The target was a helix-turn-helix domain-containing protein from Gracilimonas, and the binder was an antibody Fv, numbered sequentially along each chain. All structures, and all gains, losses and ties in binding, were computational estimates rather than measurements.

Target: MKYDAELLEATSIVIRRLREEKGFSQEELAAQSGLSRSMIDRTERRERLPSLDVFLKLAPALETKASAIVSLIEKELEKKEGD

Starting design: VH: QVQLQESGPGLVKPSETLSLTCTVSGGSISRDNQIYGWIRQPPGKGLEWIGSINLRGFTTYNPSLKSRVTISVDTSKNQFSLKMNSMTAADTAVYYCARTQYYSIYSSYGGGARAFAYWGQGTLVTVSS VL: QSALTQPPSVSGAPGQRVAISCTGSSADNGILGPIHWYQQLPRTAPKLLIYGGNKRPSGVPDRFSGSQSGTSASLVITGLQPEDEADYFCQSRDLYRLYYVFGTGTKVTVL

The starting design sat across the target's helices and loops. Heavy-chain N33, N54 and R56 hydrogen-bonded to the backbone of target E20 through G23, with F58 resting on E20 and E21. Salt bridges joined heavy-chain R56 to target E28, heavy-chain R114 to target E63, and light-chain R93 to target E21. Light-chain I31 and Y96 lay against target L72 and K75. This design was the first reference.

## Variant 1

All told, the variant with heavy-chain G111L/G112Y and light-chain I31Y was predicted to bind more weakly than the reference. Heavy-chain L111 reached target E63 and T64, while Y112 only grazed the surface. Light-chain Y31 kept target S71 but lost L72 and K75. That lost packing may have outweighed new hydrogen bonds elsewhere, though no mutation was isolated.

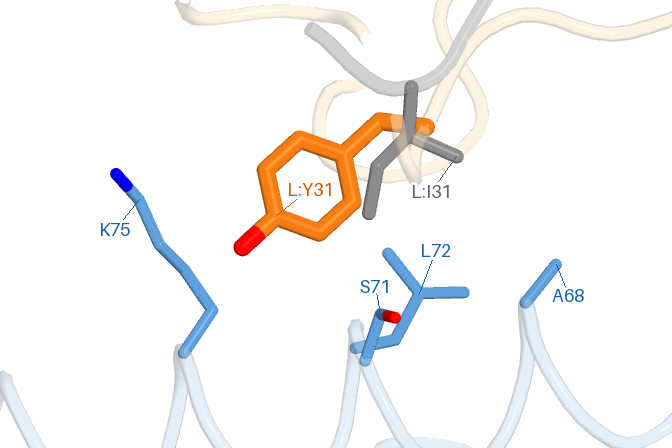
Light-chain I31Y near target S71, L72 and K75, with the old side chain gray, the new one orange and target residues blue. Each close-up shows one of several predicted models, with close polar atoms joined by dashes; the text follows the consensus of the predictions, so the two can differ.

## Variant 2

Taken on its own, light-chain R93G appeared to disfavor binding in the model. The arginine had packed and formed a salt bridge with target E21, despite lying near the like-charged K22. Glycine made no lasting contact, the pose shifted, and light-chain I31 came away from target S71, L72 and K75. The side chain seemed to have helped position the light chain.

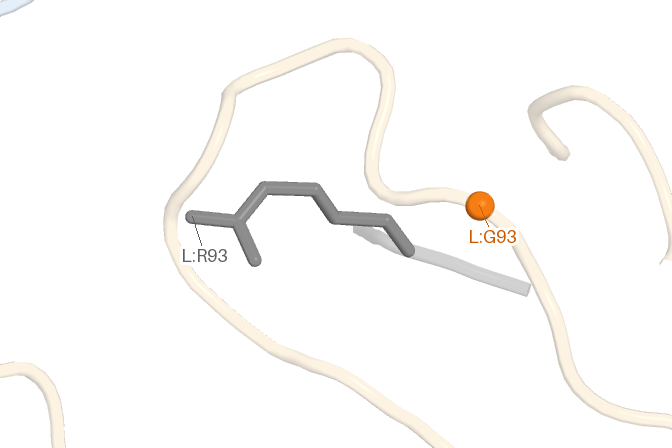
Light-chain R93G, with the old binder laid onto the new pose and no target residue close enough to draw.

## Variant 3

Heavy-chain F58D rendered the binder far less sticky in the prediction. The phenylalanine had covered target E20 and E21, and with aspartate no reliable pose emerged. Replacing a nonpolar surface with a negative charge beside two glutamates probably both cost packing and added repulsion.

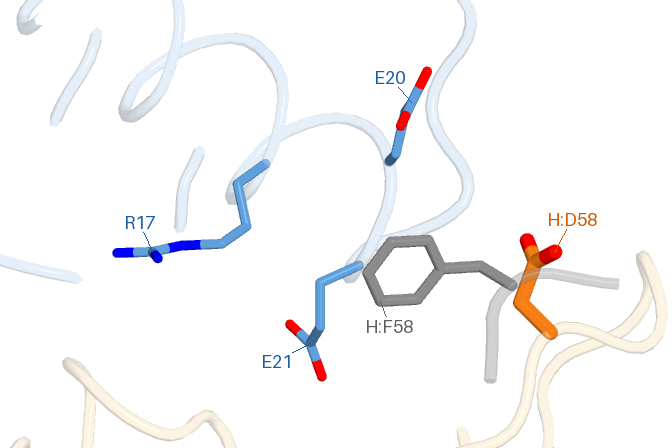
Heavy-chain F58D beside target R17, E20 and E21.

## Variant 4

Overall, heavy-chain R56E/Y102D with light-chain L95H was predicted to bind far more weakly. Heavy-chain R56 had engaged target G23 and E28, Y102 had rested on target E63, and light-chain L95 had made only glancing contact. The variant could not be placed with confidence. Both new acids replaced partners of glutamates, so repulsion was a plausible cause.

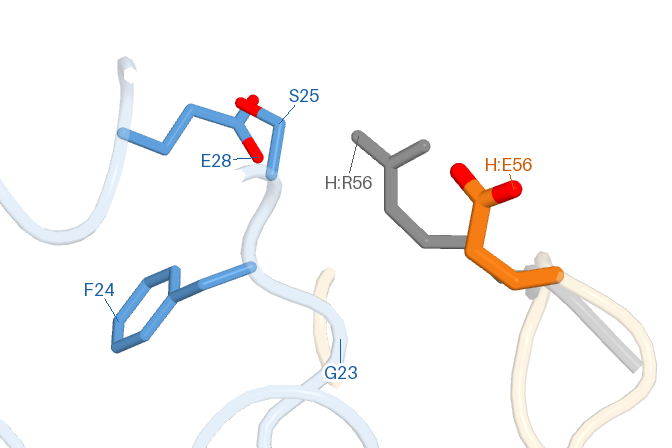
Heavy-chain R56E near target G23, S25 and E28, with the variant laid onto the earlier pose.

## Variant 5

By itself, heavy-chain Y109G appeared to favor binding in the model, and this variant became the reference. The tyrosine had leaned on target L56, whereas glycine touched nothing consistently. The contacts did not explain the gain, although removing the ring may have let CDR-H3 settle more comfortably.

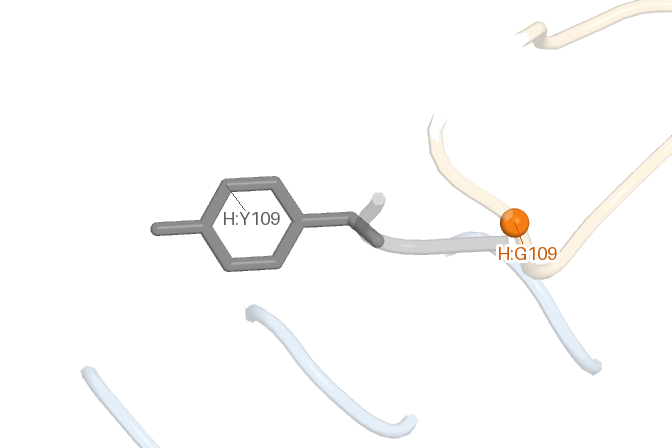
Heavy-chain Y109G, with the old binder laid onto the new pose and no target residue within drawing range.

## Variant 6

Heavy-chain F58L with light-chain I31V/R93P left the binder about as sticky as the reference in the prediction, and was not kept. Heavy-chain L58 held target E20 but lost E21. Light-chain V31 met target L72 and K75, where isoleucine in this reference had met A68, and P93 gave up the salt bridge to E21. New contacts elsewhere, with target P60, A61 and K79, may have offset the losses.

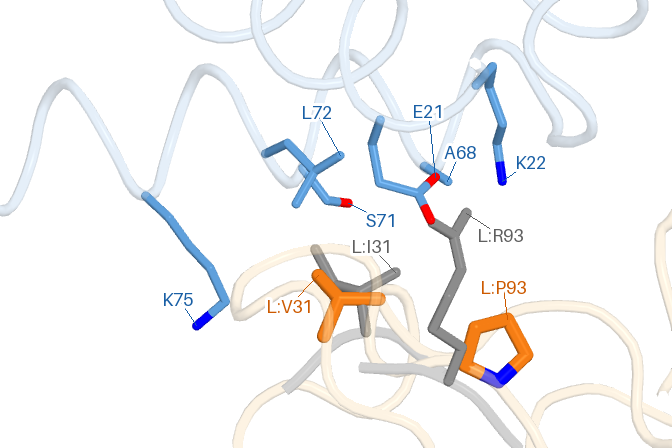
Light-chain I31V/R93P with target E21, K22, A68, L72 and K75.

## Variant 7

On balance, heavy-chain G111S with light-chain R93F/Y96R was predicted to bind more strongly, and became the reference. Heavy-chain S111 packed against target P60, which glycine had only brushed. Light-chain F93 replaced the salt bridge to target E21 with packing and removed a positive charge near K22, a plausible benefit. Light-chain R96 still lay on target L72 and K75, but lost a backbone hydrogen bond to R17 and brought like charge near K75. The gain could be credited only to the set.

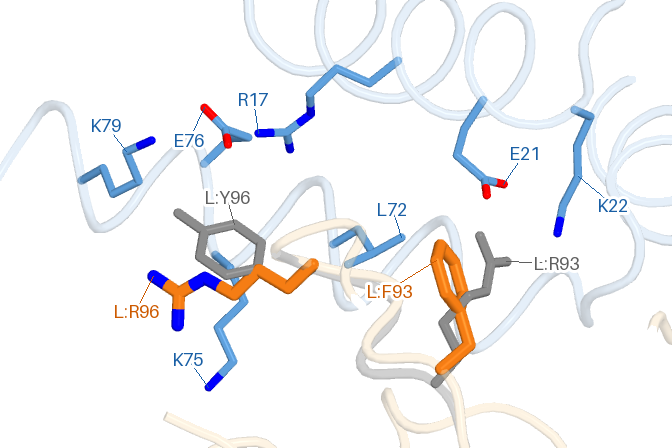
Light-chain R93F/Y96R with target R17, E21, K22, L72 and K75.

## Variant 8

Taken alone, heavy-chain G110Y appeared to weaken modelled binding. Glycine had skimmed target P60 and A61, and tyrosine merely skimmed T64 instead. Heavy-chain R114 lost its packing with target K22, and light-chain I31 with S71. The ring seemed to disturb the fit without finding a useful surface.

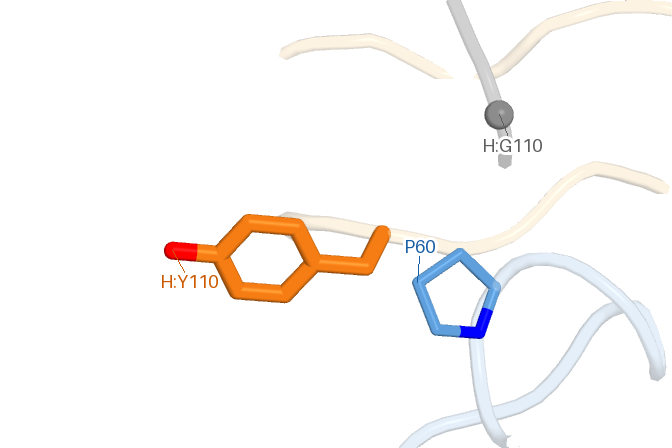
Heavy-chain G110Y near target P60, with the old binder laid onto the new pose.

## Variant 9

Light-chain F93G made the binder much less sticky in the prediction. The ring had rested on target E21, and without it no dependable pose was found. Glycine had now cost binding in two backgrounds, perhaps by leaving a gap or loosening CDR-L3. The more rigid proline had been tolerated, though alongside other mutations.

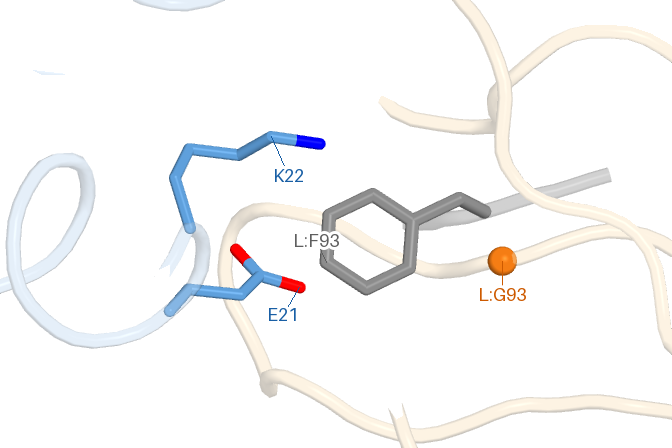
Light-chain F93G beside target E21 and K22.

## Variant 10

All told, heavy-chain N54D/R56K with light-chain G30K was predicted to bind far more weakly. Heavy-chain N54 had hydrogen-bonded to the backbone of target E20 and E21, and R56 had by then been lying along G23 and S25. Light-chain G30 had no regular partner. The variant's pose was uncertain. Aspartate lacks asparagine's hydrogen-bond donor and adds charge near two acids, making it a reasonable but unisolated suspect.

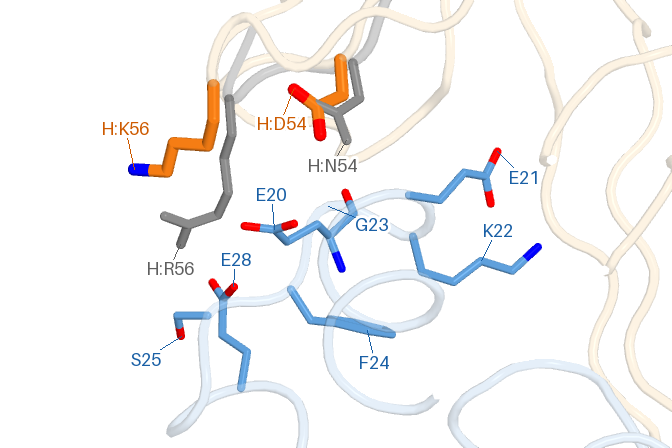
Heavy-chain N54D/R56K near target E20, E21, G23 and S25, with the variant laid onto the earlier pose.

## Variant 11

Taken together, heavy-chain L55H and light-chain R96Y/Y100R appeared to favor binding in the model, and this variant became the reference. Heavy-chain H55 packed on target G23 as leucine had. The restored light-chain Y96 kept target L72 and K75 without the like charge. Light-chain R100 turned a hydrogen bond with target E21 into a salt bridge, albeit near K22. Shifting positive charge from beside a lysine to beside a glutamate may have helped.

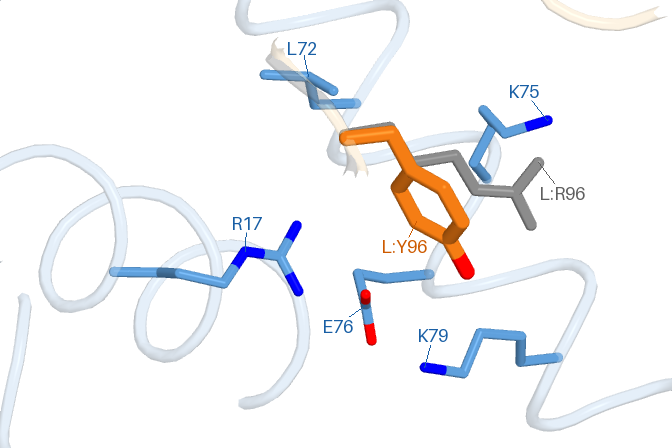
Light-chain R96Y beside target L72, K75 and E76.

## Variant 12

Heavy-chain R56F/F58E with light-chain R100W rendered the binder far less sticky in the prediction. No credible pose remained. The mutations replaced the residues covering target G23, S25, E20 and E21, and removed the arginine paired with E21. The acid at heavy-chain 58 echoed F58D, but any of the three could have contributed.

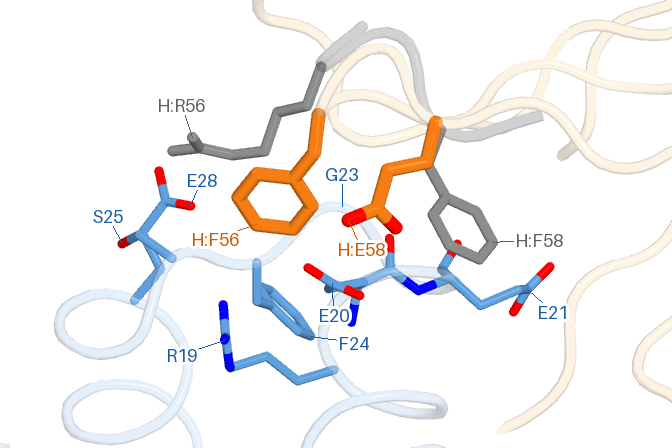
Heavy-chain R56F/F58E near target E20, E21, G23 and S25, with the variant laid onto the earlier pose.

## Variant 13

Overall, heavy-chain R56H/S108A with light-chain R100L was predicted to bind far more weakly. Again the binder could not be placed reliably. Heavy-chain S108 had made no stable contact, so suspicion fell on losing the two arginines, one along target G23 and S25 and the other paired with E21.

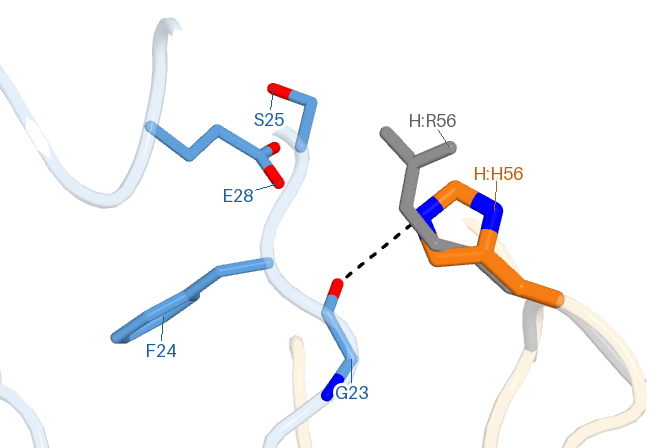
Heavy-chain R56H beside target G23, S25 and E28.

## Variant 14

As a set, heavy-chain Y102W/S111I/R114K appeared to disfavor modelled binding strongly. Heavy-chain W102 kept its packing on target E63 and added a hydrogen bond. However, I111 lost serine's hydrogen bond to the target P60 backbone. K114 kept the salt bridge to target E63, but lost both its packing there and the hydrogen bond to the K22 backbone. Those backbone bonds may have mattered more than the contacts gained.

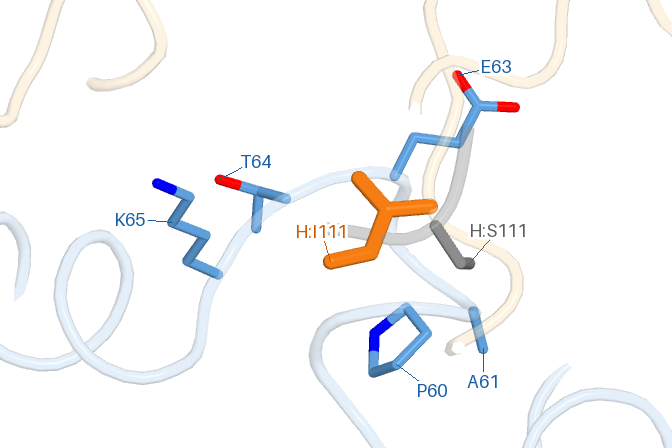
Heavy-chain S111I beside target P60, A61 and E63.

## Variant 15

Light-chain F93W made the binder less sticky in the prediction. Tryptophan kept the packing on target E21 and extended it to K22, while heavy-chain R114 came close to that lysine's positive charge. The larger ring may have crowded the site.

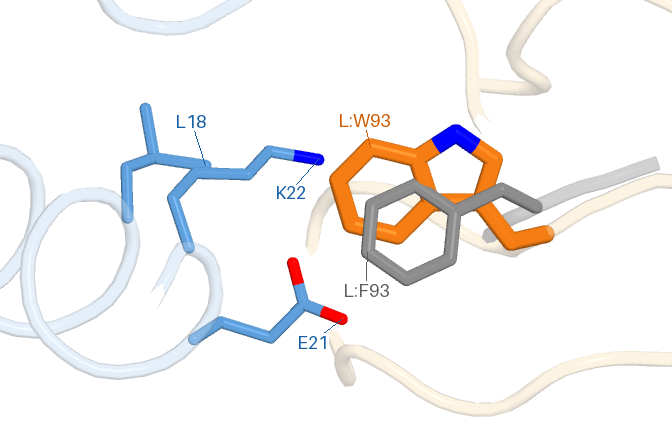
Light-chain F93W beside target L18, E21 and K22.

## The final design

Variant 11 was the best overall, with a confidently modelled interface and far stronger predicted binding than the start. It carried heavy-chain L55H/Y109G/G111S and light-chain R93F/Y100R.

Final design: VH: QVQLQESGPGLVKPSETLSLTCTVSGGSISRDNQIYGWIRQPPGKGLEWIGSINHRGFTTYNPSLKSRVTISVDTSKNQFSLKMNSMTAADTAVYYCARTQYYSIYSSGGSGARAFAYWGQGTLVTVSS VL: QSALTQPPSVSGAPGQRVAISCTGSSADNGILGPIHWYQQLPRTAPKLLIYGGNKRPSGVPDRFSGSQSGTSASLVITGLQPEDEADYFCQSFDLYRLYRVFGTGTKVTVL

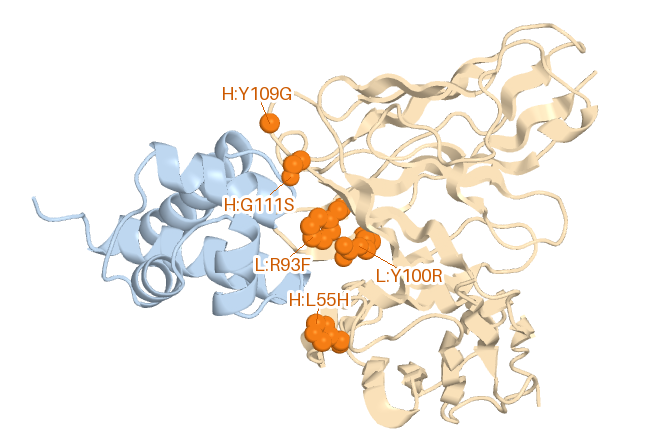
The final complex, with the target pale blue, the binder pale orange and side chains that differ from the start as orange spheres.

## What the target wanted

The predictions favored a close grip on target E20 through G23. Heavy-chain N33, N54 and R114 hydrogen-bonded to its backbone, while heavy-chain F58 and light-chain F93 and L98 supplied nonpolar cover, and light-chain R100 paired with target E21. Heavy-chain R56 lay along target G23 and S25. Every variant replacing it fared far worse, though always with other mutations present.

Near target P60 and E63, the favored designs had small residues at heavy-chain 109 to 111, with serine bonding to the P60 backbone and the longer R114 reaching E63. Target L72 and K75 were best matched by uncharged packing from light-chain I31 and Y96.

The predictions disfavored acids facing the target's glutamates, most clearly at heavy-chain 58, as well as tyrosine at heavy-chain 109 or 110, and glycine or tryptophan at light-chain 93.